# Substitutions in a nanobody directed at an HMA domain

The target was a heavy-metal-associated (HMA) domain-containing protein from Candidatus Lambdaproteobacteria. The site lay across two helical stretches and their neighbouring loops, a surface that mixed hydrophobic and charged side chains.

Target sequence: MKNATLKVEKMKCGGCTSKVEGIAKEFGLAEAKASFETGLLELGFEGDPDLNQLAQKITQAGYPAQLG

Starting nanobody: EVQLVESGGGLVQPGGSLRLSCTTSTSFSRIAIMGWYRQAPGKQRELVASITKMGYTRYADSMKGRFTISRDNARNTVFLEMNNLTTEDTAVYYCNAFVVVRPGRGEDYWGQGTQVTVSS

In silico complex, binder last:
Amino acid sequence: MKNATLKVEKMKCGGCTSKVEGIAKEFGLAEAKASFETGLLELGFEGDPDLNQLAQKITQAGYPAQLG
Amino acid sequence: EVQLVESGGGLVQPGGSLRLSCTTSTSFSRIAIMGWYRQAPGKQRELVASITKMGYTRYADSMKGRFTISRDNARNTVFLEMNNLTTEDTAVYYCNAFVVVRPGRGEDYWGQGTQVTVSS
Repeated sequence: MKNATLKVEKMKCGGCTSKVEGIAKEFGLAEAKASFETGLLELGFEGDPDLNQLAQKITQAGYPAQLG
Repeated sequence: EVQLVESGGGLVQPGGSLRLSCTTSTSFSRIAIMGWYRQAPGKQRELVASITKMGYTRYADSMKGRFTISRDNARNTVFLEMNNLTTEDTAVYYCNAFVVVRPGRGEDYWGQGTQVTVSS
């Protein structure tokens, strides 16, 4: 299991974290856990997913994201 | 390989309403995010509304309360209900789908656009 972390802004509540986690899971990652308290999205995956593309889609959903 | 066909654009008076439709050639099970974008002449393409596979929606601030995005999974169709239109809403509206082609990789597909003109 490989891991990575994104820094994600503007998450203010559990609804925001659910949206962000859902995008990551629909993108095909095995694990995604977001915290609005830390501003971090922790990811678990196999293979070599395009995390820059994921960050772009999370940003487009309203939550500026970057590889951290 | 994925085709998006928009319809429902046209000419409408200020205060009027339109419903845009976008039919996709692929099952919604492969689509992580669908959305509507618009581009007025001389301006950058901007998000209007999006909806995720799980049903989470987002609206640009200027469209809040006037526009509603929805989907009909049985017909592979996403809709944009536009109410209380103003001349500032005049633009070409594009349907977008972000399709996951394999785990960890997606592709954006765009329709050809449908013109919405708000004029008295």

Every structure and binding outcome described here was computed rather than measured. Residues are numbered sequentially along each chain, without an antibody numbering scheme. Each mutant was compared with the template, meaning the best design up to that point.

## V100→F

V100, in the nanobody's CDR3, packed against target F27. With phenylalanine there, predicted binding was sharply reduced. No reliable complex emerged, which suggested that the space beside F27 could not accommodate a ring.

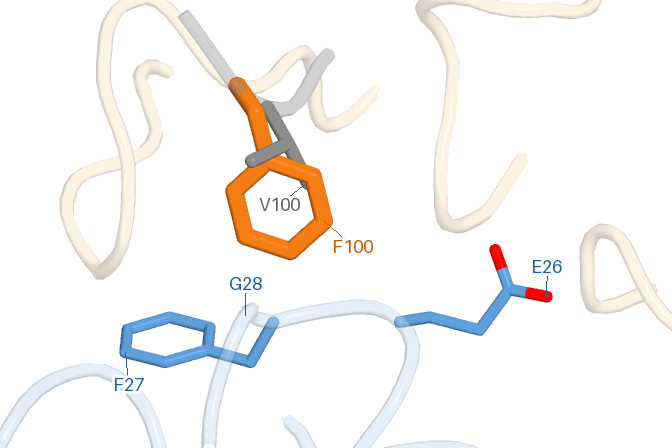
V100→F near target E26, F27 and G28, with the old side chain in gray, the new one in orange and target residues in blue. Only one of the repeated predictions is pictured each time, with dashes for its possible hydrogen bonds; the discussion ignores those that don't recur across predictions.

## Y56→D

In CDR2, Y56 lay against target S18 and K19. Replacing it with aspartate was predicted to boost binding, and this mutant became the template. D56 touched only K19, while framework Y37 gained a hydrogen bond to target Q60. A negative charge near the lysine may have helped, although no salt bridge was seen.

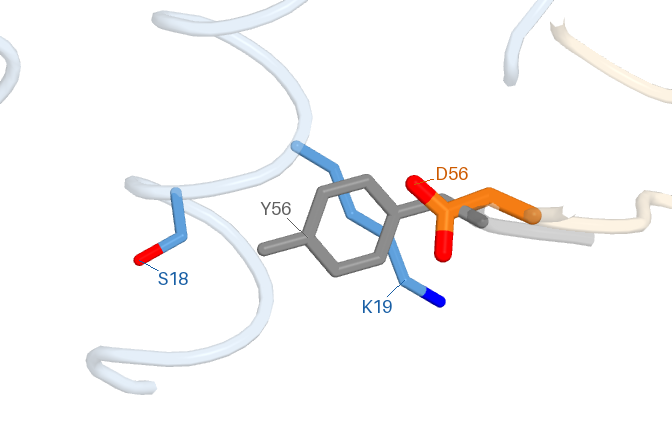
Y56→D beside target S18 and K19.

## V100→F

The same substitution was made in the D56 template, where V100 still rested on target F27. The predicted effect was again strongly negative. The nanobody had no dependable placement, so the CDR2 change had evidently not made the ring acceptable.

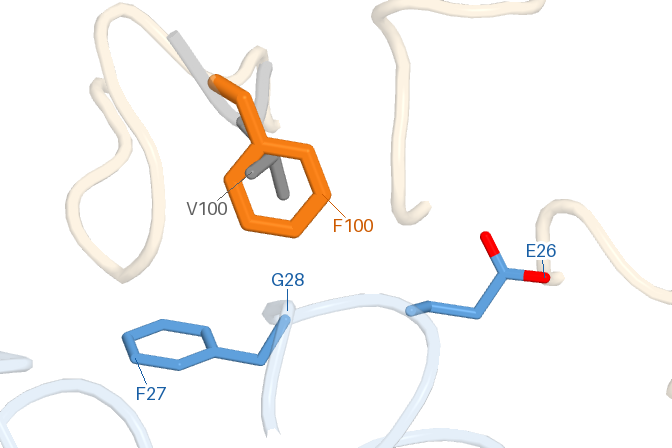
V100→F with target E26, F27 and G28.

## I33→G

I33 in CDR1 packed on target K57. Removing its side chain left predicted binding essentially unchanged, and the template was kept. G33 made no persistent contact. Nanobody R58 gained a hydrogen bond to the target's Q60 backbone, while Y37 lost its bond to Q60. The isoleucine's packing appeared dispensable.

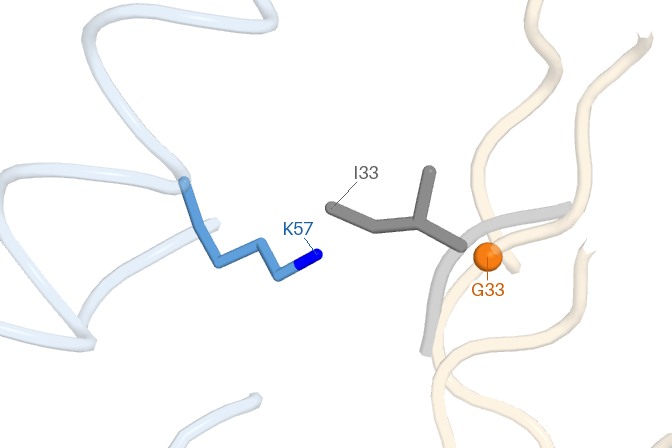
I33→G next to target K57.

## I33→W/F98→H/R105→W

Besides I33 on target K57, this mutant altered two CDR3 residues: F98, which packed on target F27, Q53 and K57, and R105, which only grazed F27, D50 and Q53. Predicted affinity was far lower. No credible binding arrangement was found. Added tryptophan bulk or a more polar ring at 98 could have been responsible, but their effects could not be separated.

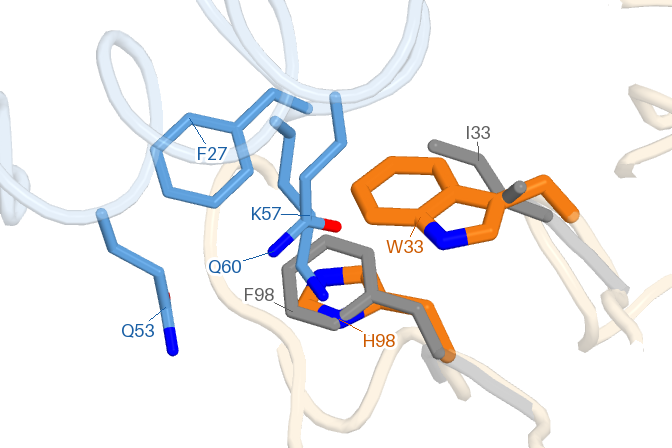
F98→H and I33→W, overlaid on the earlier design's pose, with target F27, Q53, K57 and Q60.

## G104→R

G104 in CDR3 formed backbone-to-backbone hydrogen bonds with target F27 and D50. Arginine here was expected to reduce affinity severely. The complex could not be modelled with confidence. Glycine probably allowed a close approach, or a backbone conformation, that a residue with a side chain could not match.

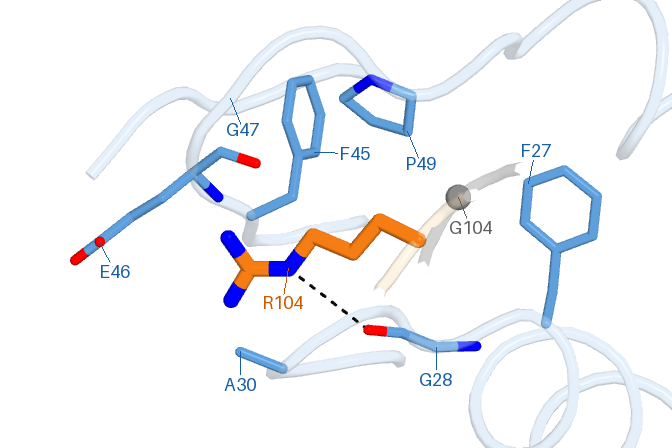
G104→R among target F27, G28, A30, F45, E46, G47 and P49.

## V100→N

Here the valine on target F27 gave way to a polar residue of similar size. Predicted binding was reduced. N100 still packed on F27 and added a hydrogen bond to the target's E26 backbone, and nanobody D56 formed a salt bridge with target K19. These gains apparently did not repay the cost of placing an amide against an aromatic ring.

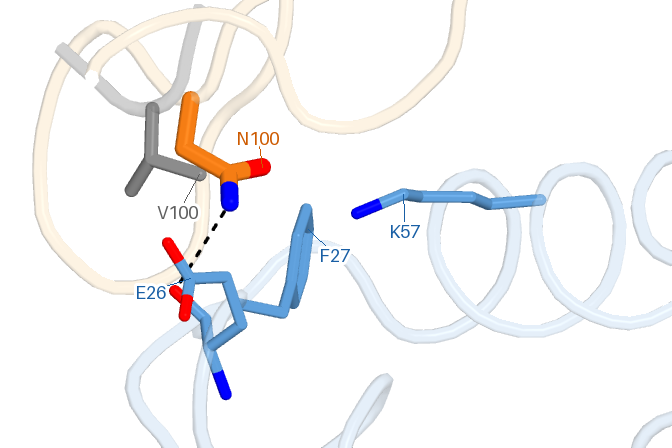
V100→N with target E26, F27 and K57.

## P103→R

P103 in CDR3 sat against target G28. Arginine in its place was predicted to diminish binding. The mutant had no well-defined pose, perhaps because proline had held the loop in shape for the backbone bonds of neighbouring G104.

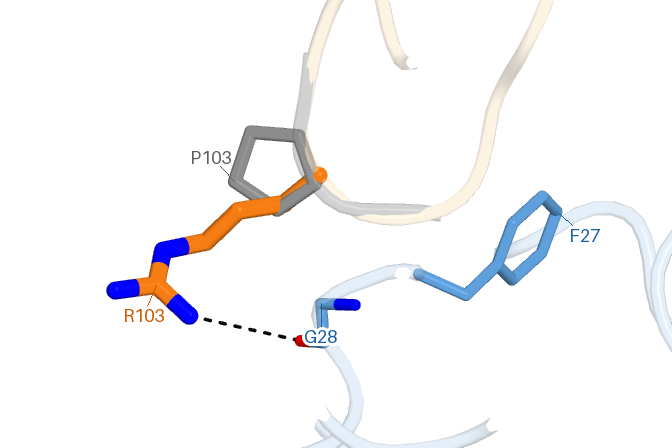
P103→R near target F27 and G28.

## R58→Y/F98→S/R105→G

In the template, CDR2 residue R58 packed on target A61 and G62, F98 covered target F27, Q53 and K57, and R105 made only glancing contacts. Together the substitutions had a negative predicted effect.

Y58 kept the arginine's packing partners, and G105 brushed F27 and Q53. S98 packed on K57 and hydrogen-bonded to it, but no longer reached F27 or Q53. Nanobody A32 came against F27, and the bond from Y37 to target Q60 disappeared. Losing the aromatic ring at 98 was a plausible cause, though it was not tested alone.

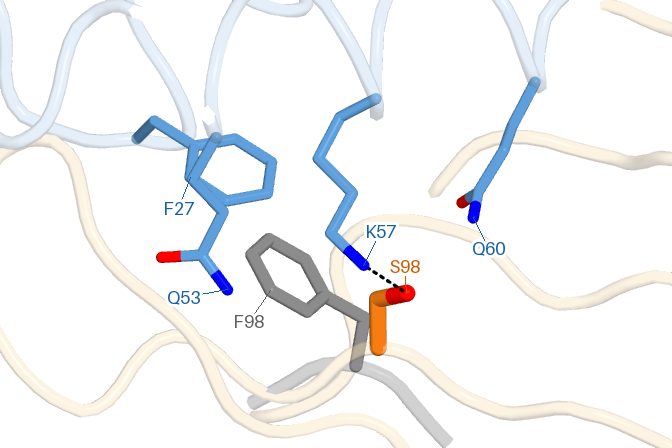
F98→S with target F27, Q53, K57 and Q60.

## S50→M

S50 in CDR2 had no lasting contact with the target. With methionine, predicted binding was improved, and the substitution was carried forward alongside D56. M50 packed on target Q60 and A61. Nanobody R58 gained a hydrogen bond to the Q60 backbone as Y37 lost its bond to that residue. The longer, nonpolar side chain probably filled space that serine had left empty.

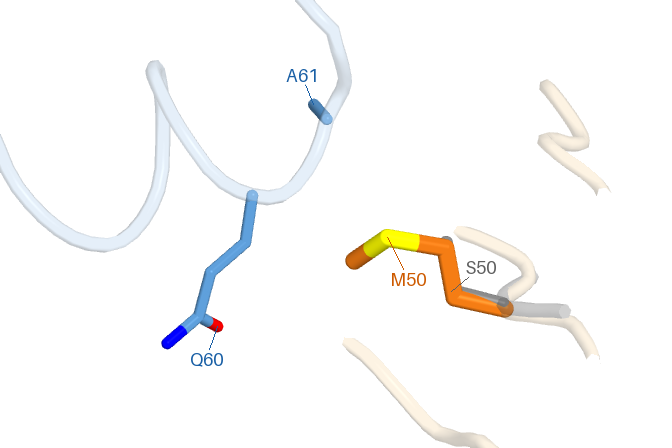
S50→M beside target Q60 and A61.

## R102→N/G104→H/R105→L

In CDR3, R102 and R105 met the target only lightly, whereas G104 bonded through its backbone to target F27 and D50. Predicted affinity for the triple mutant was much lower. No convincing complex formed in the model. That echoed G104→R and fitted a need for glycine, although the other two substitutions may have contributed.

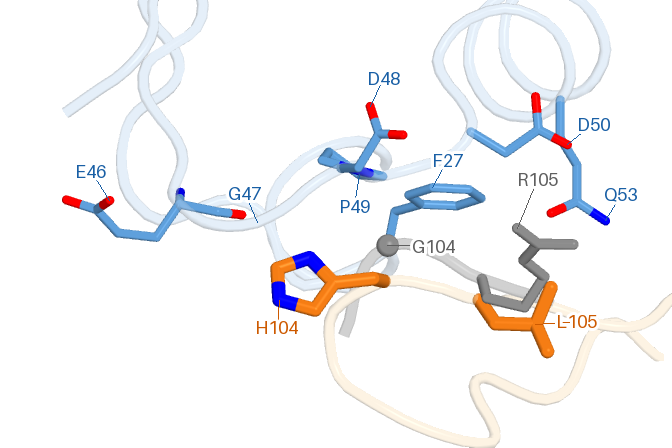
G104→H and R105→L near target F27, P49, D50 and Q53.

## R58→Y

R58 now packed on target A61 and G62 and hydrogen-bonded to the Q60 backbone. Tyrosine alone was expected to reduce affinity.

Y58 nevertheless bonded to the target's K19 backbone and packed on K19, I23, A61 and Y63. Nanobody Y37 regained its bond to target Q60, and L47 packed there too. However, I33 left target K57, and D56 left target K19. The ring may have displaced the aspartate from the lysine, but the contacts did not clearly explain the result.

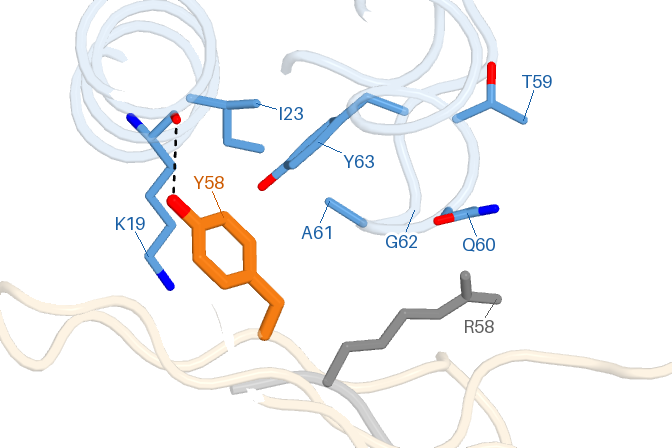
R58→Y with target K19, I23, Q60, A61, G62 and Y63.

## M50→S/P103→R/G106→A

M50 packed on target Q60 and A61, P103 lay on target G28, and the backbone of CDR3 residue G106 bonded to target Q53. The predicted effect of replacing all three was strongly negative. No trustworthy pose was obtained. Serine at 50 and arginine at 103 had each been unfavorable in single comparisons, so the alanine's share remained unknown.

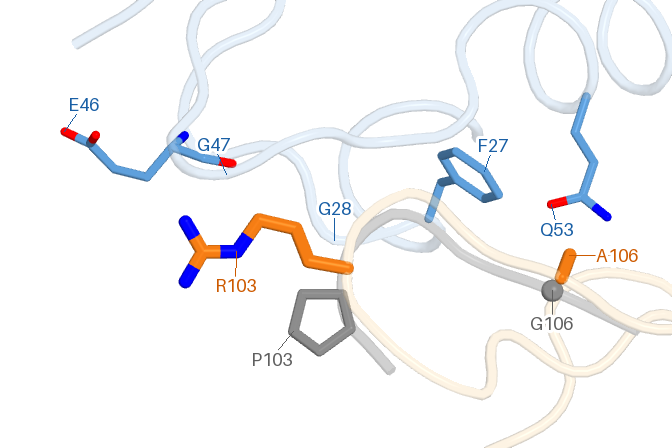
G106→A and P103→R, superimposed on the earlier design's pose, with target F27, G28, E46, G47 and Q53.

## V100→F

The valine against target F27 was replaced once more, now in the template carrying M50. Predicted binding was greatly reduced. Again the nanobody could not be placed with confidence, pointing to a local size limit that the CDR2 changes had not relieved.

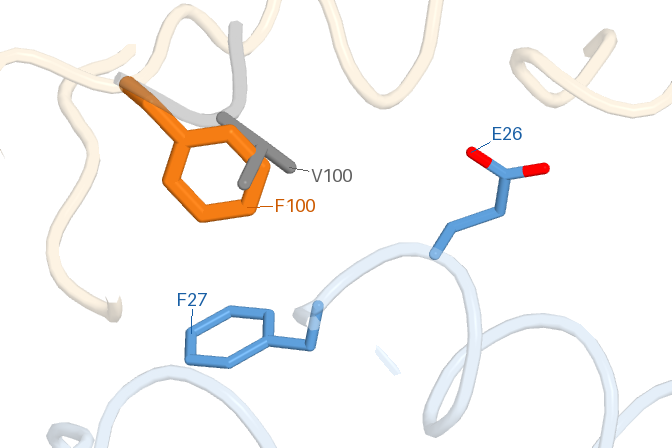
V100→F next to target E26 and F27.

## F28→L/D56→F/R58→Y

F28 in CDR1 had no steady target contact. D56 touched target K19, and R58 met target Q60, A61 and G62. This combination was expected to enhance affinity, and it became the template.

L28 made no stable contact either. F56 packed on target S18, K19 and G22, while Y58 bonded to the K19 backbone and packed on K19, I23, A61 and Y63. Nanobody T52 packed on target E26, the K53 backbone bonded to E26, and Y37 bonded to target Q60. I33 lost its contact with target K57.

Since Y58 alone had been unfavorable on the same template, its value seemed to depend on context. Phenylalanine may have shared the surface around K19 with it better than aspartate did, but a contribution from L28 could not be excluded.

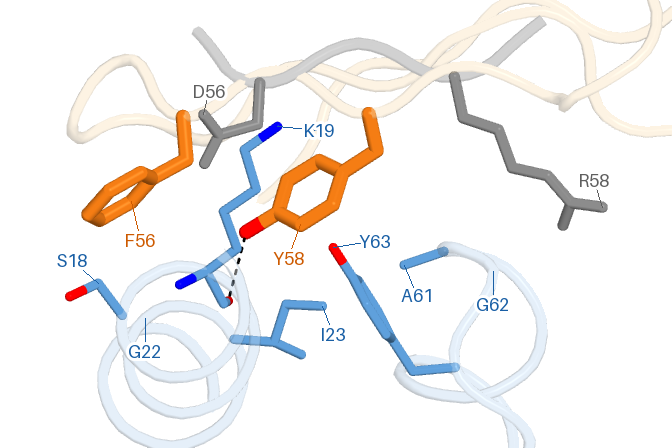
R58→Y and D56→F with target S18, K19, G22, I23, A61 and Y63.

## Y58→Q

Y58 spanned target K19, I23, A61 and Y63. Glutamine was predicted to diminish binding, so the tyrosine stayed. Q58 hydrogen-bonded to K19 and the A61 backbone but packed only on A61. Nanobody Y37 and M50 lost their contacts with target Q60, and T52 lost target E26. In this background, broad aromatic packing seemed to matter more than extra polar bonds.

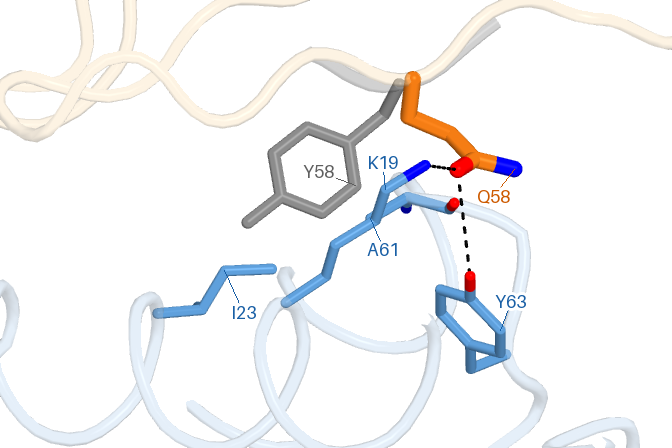
Y58→Q with target K19, I23, A61 and Y63.

## What the predictions favored

The best design overall carried F28→L/S50→M/Y56→F/R58→Y. Its predicted binding was greatly improved over the start, and its interface was modelled with confidence.

Final nanobody: EVQLVESGGGLVQPGGSLRLSCTTSTSLSRIAIMGWYRQAPGKQRELVAMITKMGFTYYADSMKGRFTISRDNARNTVFLEMNNLTTEDTAVYYCNAFVVVRPGRGEDYWGQGTQVTVSS

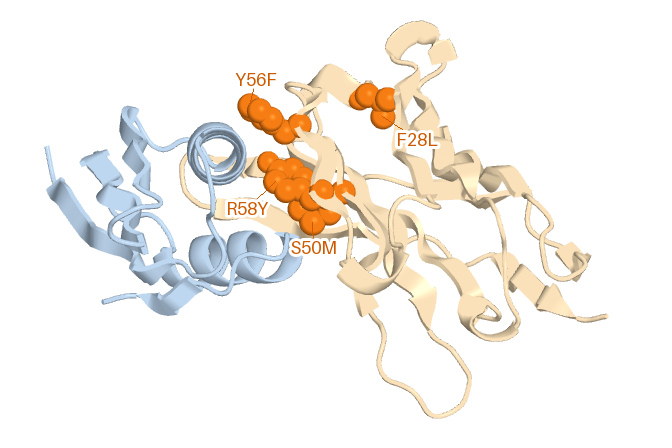
The final complex, with the target in pale blue, the nanobody in pale orange and side chains that differ from the start as orange spheres.

In CDR2, the predictions favored methionine at 50 against target Q60 and A61, and aromatic residues at 56 and 58 together, around target K19. Nanobody residues 52 to 54 met target E26, and framework Y37 bonded to target Q60. The side chain at 33 seemed to matter little.

In CDR3, they favored the original residues: aromatic F98 and small, nonpolar V100 on target F27, with P103 and G104 at the loop's tip. G106 bonded to target Q53 and D108 paired with target K57, though neither was tested alone.

The changes to avoid were a bulky ring or an amide at 100, arginine at 103, a large side chain at 104, and tyrosine at 58 alongside aspartate at 56. At both 58 and 100, adding hydrogen bonds at the expense of nonpolar surface went with lower predicted affinity.